Nanobody substitutions against a DhaL domain-containing protein

The target is a DhaL domain-containing protein from a Chloroflexota bacterium: MDASMTERSPFKELDGNDLKRIFGAGTVWLERNAPFINSLNVFPVPDGDTGTNMLLTMQTAMRQANANHSPNAGEISAAISHGALLGARGNSGVILSQILRGMARGMDKREKIDATLFAEAGQARKN

The starting nanobody, numbered sequentially along its chain, was: QVQLVESGGGVVQPGRSLRLSCAASGSSGSAILMGWYRQAPGKQRELVASIIVDDGSTNYADSVKGRFTISRDNSKNTMYLQMNSLKPEDTAVYYCYAKYARIIRGGAPEAYDYWGQGTQVTVSS

Modelled complex:
């Protein structure tokens, strides 16, 4: 068992700066792909702006996250969830904001989280 | 539709306090977040504080942390901003903001933004 001899153990911990990088990269991907997503008629009411609305939602989430300089994962996930709700547009934006809200509740203001807790937080969305 | 009406603005000296209120009336959905924005002359509108309705989670701009407190009275459908230790830099028009959700065709949620008309806060000796 050599996990203790590597700085990249299979249970790498994520802090608030790591969350900013992860969701930031997702936002860049969304920016590149929003026109494609808009073209997909993926909802019962095709309005042509699903990708744009998800992008706007994530841009506002990241604005709030980046304004918060704490390395605390729970604080950054809370900032992301507030920003996503502030920026939510359309049904896809509302749905995305609720997913991010559930993740923030699952992180419980922890200073760092591991990848398992991150996955569990993503599943913890509640009404 | 939803209408938001702010009150409580005014002129005060530095170091004093004010309490802003935002009364919401009418409804075509559920509030999911409420907040306060402000806009000083020559500056962009900025978020001051927000509160998520279902669990009371709050978020504050760094410039107001420790001095301002956002709260909500669900029984009166009213949001408040307690502003303590006011500084000249807090001079701005303060706007109440609410994001509502409404279930539309097929059970999908939709977001709606509502803004108040604004109330002036001036902090000056």
């Amino acid at each position: 068992m050599d996990a203790s001899m590597t700085e990249r153990s299979p249970f790498k911990e994520l802090d608030g700066n790591d969350l900013k990088r992860i969701f930031g990269a997702g936002t860049v991907w969304l920016e590149r792909n929003a026109p494609f997503i808009n073209s997909l008629n993926v909802f019962p009411v095709p309005d042509g702006d699903t990708g744009t609305n998800m992008l706007l939602t994530m841009q506002t989430a990241m604005r709030q996250a980046n304004a918060n300089h704490s390395p605390n994962a729970g604080e950054i996930s809370a900032a992301i969830s507030h920003g996503a709700l502030l920026g939510a547009r359309g049904n896809s934006g509302v749905i995305l904001s609720q997913i991010l809200r559930g993740m923030a509740r699952g992180m419980d203001k922890r200073e760092k989280i591991d990848a398992t807790l991150f996955a569990e937080a993503g599943q913890a969305r509640k009404n | 539709q939803v209408q938001l009406v702010e009150s409580g603005g005014g002129v005060v000296q530095p170091g004093r306090s004010l309490r802003l209120s935002c009364a919401a009336s009418g409804s075509s959905g559920s509030a999911i977040l409420m907040g306060w924005y402000r806009q000083a002359p020559g500056k962009q509108r900025e978020l001051v504080a927000s509160i998520i309705v279902d669990d009371g989670s709050t978020n504050y701009a760094d410039s107001v942390k420790g001095r301002f407190t956002i709260s909500r009275d669900n029984s009166k459908n009213t949001m408040y901003l307690q502003m303590n230790s006011l500084k000249p830099e807090d001079t701005a028009v303060y706007y109440c903001y609410a994001k509502y959700a409404r279930i539309i065709r097929g059970g999908a949620p939709e977001a709606y933004d509502y803004w108040g008309q604004g109330t002036q806060v001036t902090v000056s000796s």

Every structure and outcome here reflects a computer prediction of the interface, not a laboratory measurement.

Introduced into the binder's CDR1, L33I improved the predicted affinity. Leucine had rested against the target's L85 and L86, and isoleucine kept both while adding H82. Branching closer to the backbone may have fitted this largely hydrophobic helix face more snugly. Elsewhere, binder D62 gained a hydrogen bond to target H69, and binder P109 met target N91. This variant became the running best.

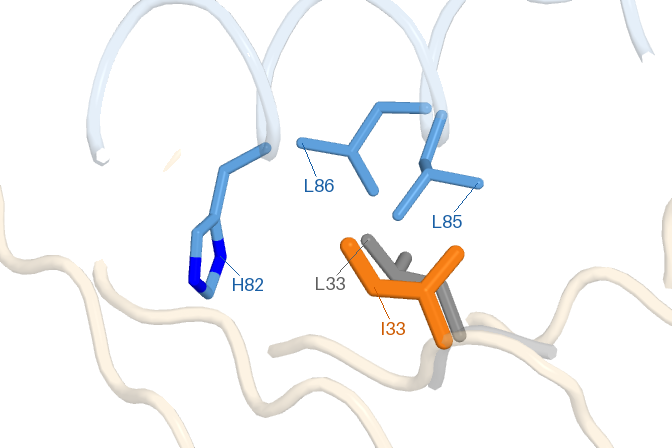
L33I beside target H82, L85 and L86, with the old side chain gray, the new one orange and target residues blue. Only one of the repeated predictions is pictured each time, with dashes for its possible hydrogen bonds; only those that persist from model to model count as bonds in the text.

With P109L installed in CDR3, the binder was predicted to be equivalent to the running best. Proline had touched the target's N91, V94 and I95. Leucine kept V94, lost I95 and hydrogen-bonded to N91 through its backbone, which has the amide hydrogen that proline lacks. The exchange seemed even, and proline stayed.

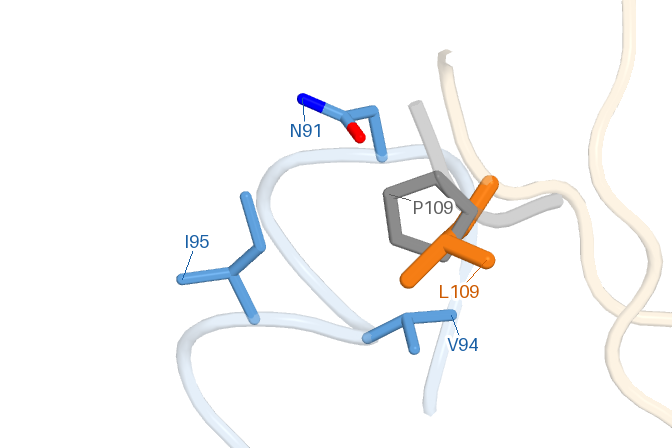
P109L with target N91, V94 and I95.

The variant combining I32L in CDR1 and I52M in CDR2 was modelled to bind about as well as the running best. L32 sat more firmly against target L85 than isoleucine had, while M52 reproduced the old contacts with target H82, L85 and R101. Both swaps preserved hydrophobic character, and neither was kept.

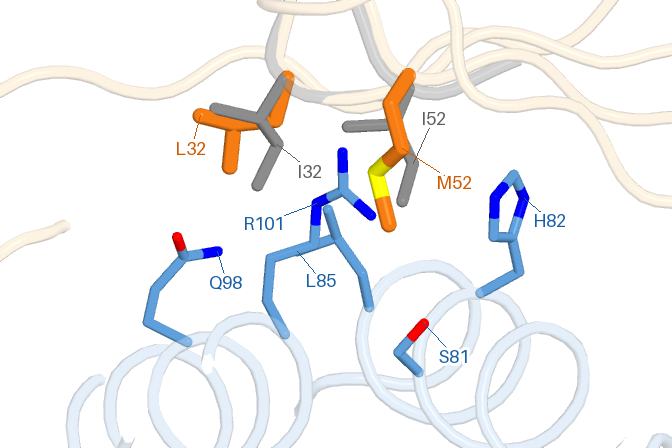
I32L and I52M with target S81, H82, L85, Q98 and R101.

Introduced into CDR3, A108G conserved the predicted affinity. Alanine had leaned on target N91, which glycine, lacking the methyl group, only grazed. Binder P109 also lost its contact with N91. These contacts apparently mattered little, and the running best was unchanged.

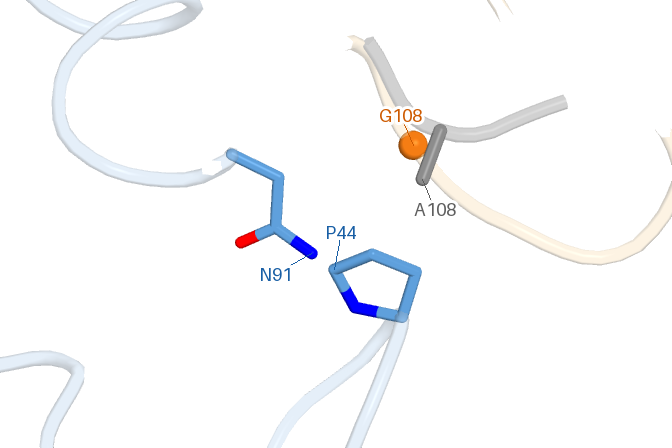
A108G with target P44 and N91.

With A111P installed in CDR3, the model indicated a superior binder. Alanine had only brushed the target's A88 and V94, whereas proline settled against R89, G90 and V94. Binder E110 gained a hydrogen bond to target N91, although P109 lost touch with that residue. The ring probably filled space beside the target's loop and may also have stiffened CDR3. A111P was carried forward.

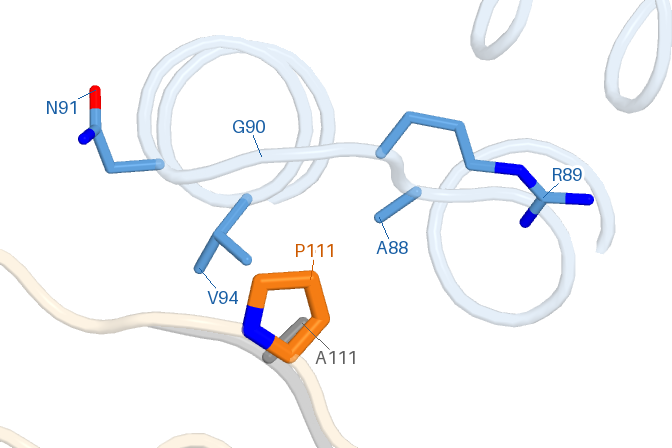
A111P with target A88, R89, G90, N91 and V94.

The I33Y variant, altered in CDR1, was predicted to be a far worse binder than the running best. Tyrosine reached the same target residues as isoleucine: H82, L85 and L86. Around it, however, binder L47 and S50 lost contact with L86, and binder Y97 lost its hydrogen bond to the L86 backbone. The bulky ring may have wedged the surfaces apart, despite a new contact between binder Y37 and L86. Isoleucine stayed.

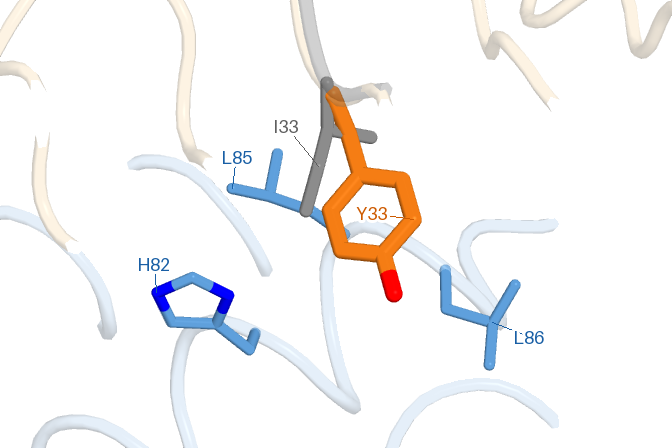
I33Y with target H82, L85 and L86.

Introduced together, I33Q in CDR1 and D54W in CDR2 severely compromised the predicted affinity. The variant could not be placed reliably on the target, so its contacts were unknown. It put a polar amide where isoleucine had met target H82, L85 and L86, and removed the charge needed for the salt bridge to target R101. Either could have been responsible, and both were discarded.

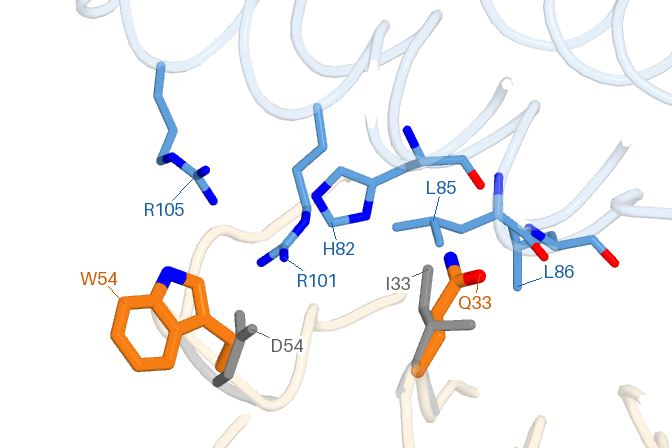
I33Q and D54W laid onto the earlier design's pose, with target H82, L85, L86, R101 and R105.

With I33F installed in CDR1, the binder was expected to be far inferior. Phenylalanine kept the contacts with target H82, L85 and L86, but binder L47, S50 and Y97 lost the same interactions with L86 as in the tyrosine variant. Since phenylalanine has no hydroxyl, the ring itself was the likely problem in both. The substitution was dropped.

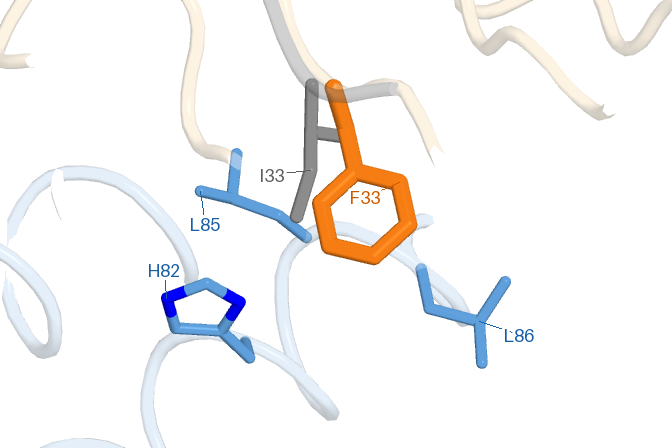
I33F with target H82, L85 and L86.

The variant carrying S50Q and D54E, both in CDR2, was computed to bind far worse than the running best. No dependable binding arrangement emerged. Serine had hydrogen-bonded to target H82 and touched L86, while aspartate had paired with target R101. Both replacements were longer, so crowding or a misplaced charge was plausible, but their effects could not be separated. Neither was retained.

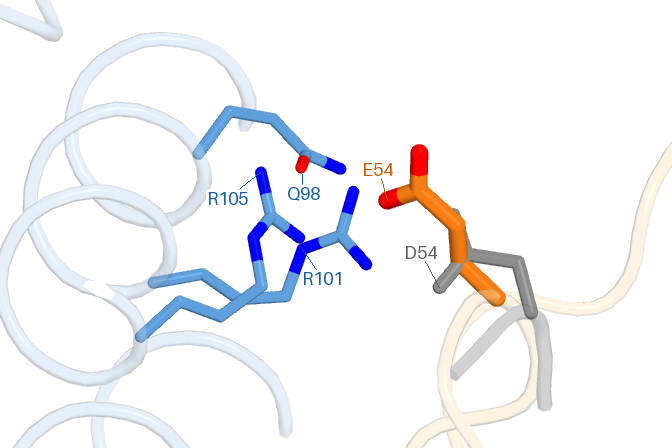
D54E laid onto the earlier design's pose, with target Q98, R101 and R105.

Introduced into CDR3, E110L left the predicted affinity about the same. Glutamate had touched and hydrogen-bonded to target N91. Leucine could not form that side-chain bond but lay against target G90 and N91, so nonpolar contact apparently served equally well. Glutamate remained.

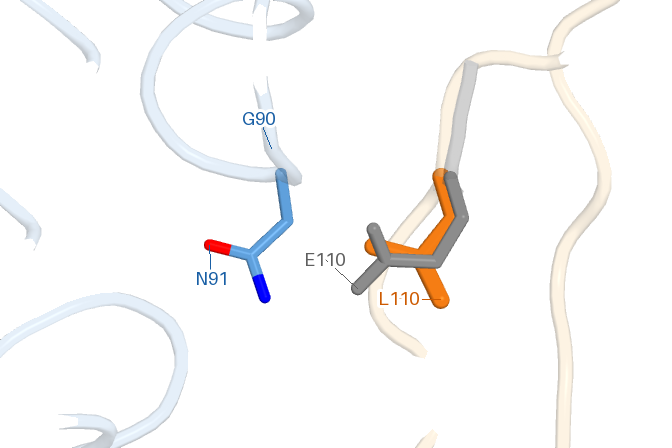
E110L with target G90 and N91.

With I33L in CDR1 and P111L in CDR3 installed, the binder was predicted to be inferior. L33 lost target H82, and L111 exchanged proline's contacts with target R89 and G90 for A88, keeping V94. Binder L47, S50 and Y97 again lost their interactions with target L86. Leucine at 33 had already compared unfavorably with isoleucine, so the share due to P111L was uncertain. The running best stood.

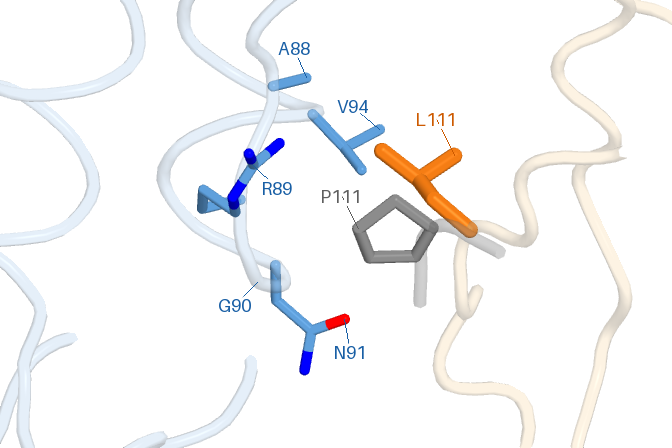
P111L with target A88, R89, G90, N91 and V94.

The CDR3 variant combining K99S and D113E was modelled as a far worse binder than the running best. Lysine had stretched along the target's L85, L86 and A88, hydrogen-bonding to the backbones of the latter two. Serine was too short to do this and only skimmed L85. D113 had made no steady contact, and E113 scarcely reached target R89. Losing the lysine was the likelier cause, although it was not tested alone. Both substitutions were rejected.

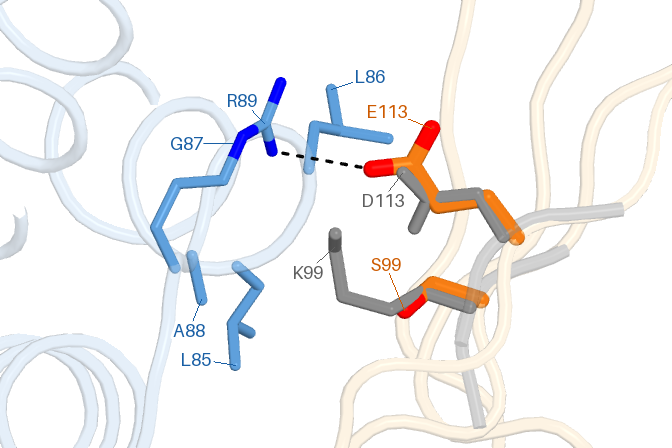
K99S and D113E with target L85, L86, G87, A88 and R89.

Introduced into CDR3, P109I conserved the computed affinity. Like leucine before it, isoleucine kept target V94, gave up I95 and bonded to N91 through its backbone. Binder E110 lost its own hydrogen bond to N91. The gains and losses seemed to cancel, and proline was retained.

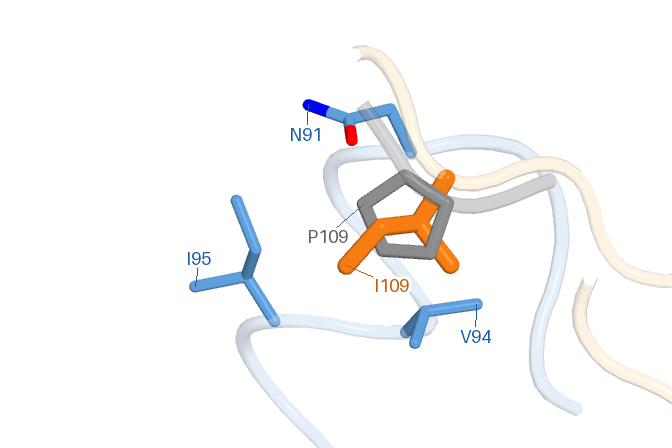
P109I with target N91, V94 and I95.

With N59Y installed in CDR2, the prediction was for an equivalent binder. Asparagine had rested on target H82. Tyrosine spread across target Q64, A78, A79 and H82 and hydrogen-bonded to N68, while binder S57 lost its backbone hydrogen bond to H82. That loss may have offset the wider footprint, and N59Y was not adopted.

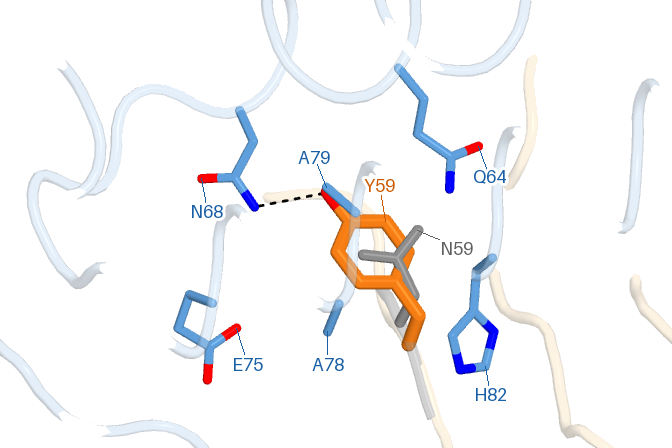
N59Y with target Q64, N68, E75, A78, A79 and H82.

The variant with D55W and T58S, both in CDR2, was predicted to bind better than the running best. Aspartate had formed a salt bridge with target R105. Tryptophan instead covered target A78, A104, R105 and D108 and hydrogen-bonded to D108, a role suited to its broad ring and indole NH. Position 58 only grazed target H82 before and after, and binder I52 gained contact with target S81. Tryptophan was the more plausible source of the gain, but no variant isolated it. Both substitutions were carried forward.

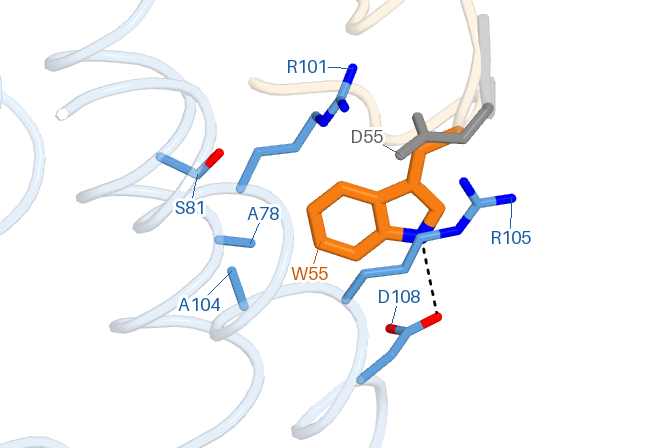
D55W with target A78, S81, R101, A104, R105 and D108.

Introduced into CDR2, S50M greatly compromised the predicted affinity. Methionine touched target H82 but lost serine's hydrogen bond to it and the contact with target L86. Binder I33 and L47 also parted from L86. Together with the earlier variant containing glutamine here, this suggested little room for a long side chain. Serine stayed.

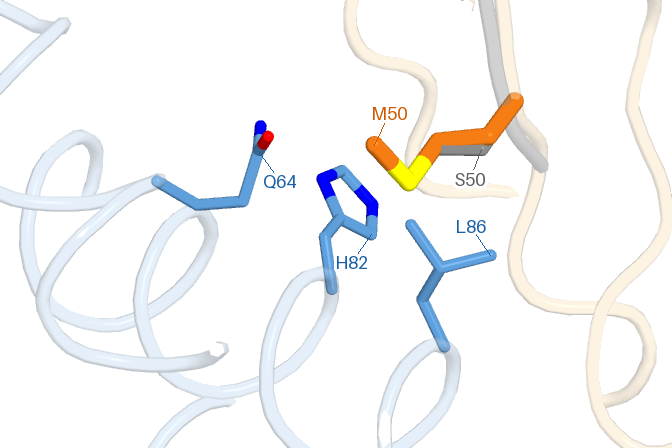
S50M with target Q64, H82 and L86.

With I51Q installed in CDR2, the binder was expected to be equivalent. Both isoleucine and glutamine made only glancing contact with target H82, which probably explained why such a change in polarity mattered so little. It was not kept.

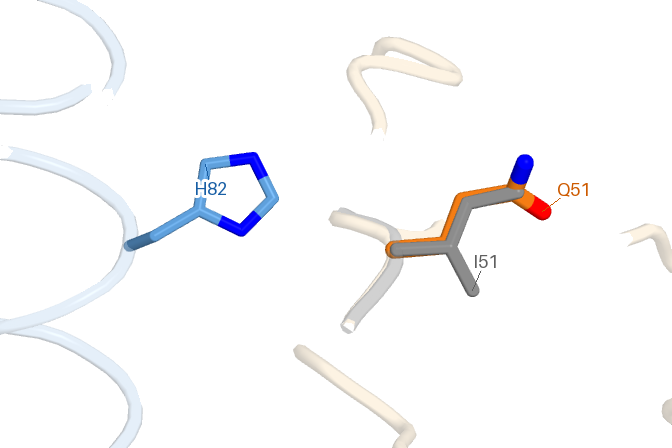
I51Q with target H82.

The P109T variant, altered in CDR3, was computed to be about as good a binder as the running best. Threonine kept target V94, lost I95 and made the same backbone hydrogen bond to N91 as leucine and isoleucine had. Binder E110 shifted its hydrogen bond to the N91 backbone. The position evidently tolerated a polar side chain too, and proline remained.

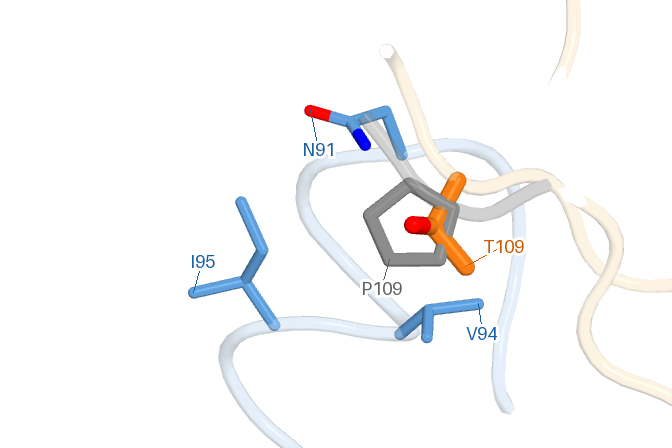
P109T with target N91, V94 and I95.

The best design overall carried L33I, D55W, T58S and A111P. It had a confidently modelled interface and was predicted to bind far better than the starting nanobody: QVQLVESGGGVVQPGRSLRLSCAASGSSGSAIIMGWYRQAPGKQRELVASIIVDWGSSNYADSVKGRFTISRDNSKNTMYLQMNSLKPEDTAVYYCYAKYARIIRGGAPEPYDYWGQGTQVTVSS

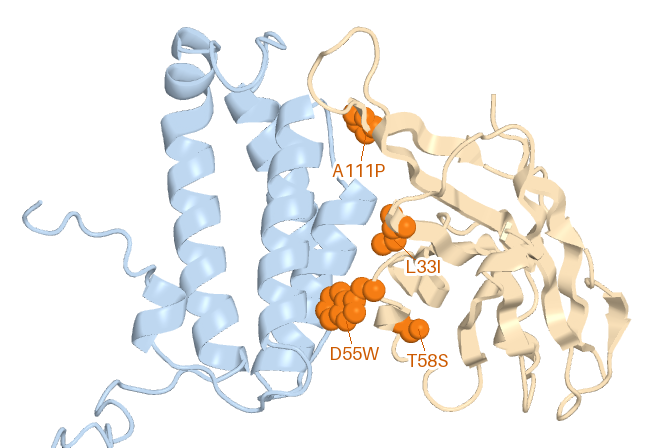
The final complex, with the target pale blue, the binder pale orange and the side chains that differ from the start shown as orange spheres.

The predictions favored a close fit around the target's H82, L85 and L86. On the binder, this meant isoleucine at 33 and a small hydrogen-bonding serine at 50, with L47 and Y97 supporting L86. They also favored keeping the long K99, which reached the target's backbone, and D54, which paired with target R101, although both were changed only alongside other positions. On either side of this core, they favored proline at 111 against target R89, G90 and V94, and tryptophan at 55, introduced with S58, against target A104, R105 and D108.

Binder positions 32, 51, 52, 59 and 108 to 110 tolerated the substitutions tried without clear benefit. The predictions argued most clearly against aromatic rings at 33 and long side chains at 50, and more generally against changes that loosened the binder's hold on target L86.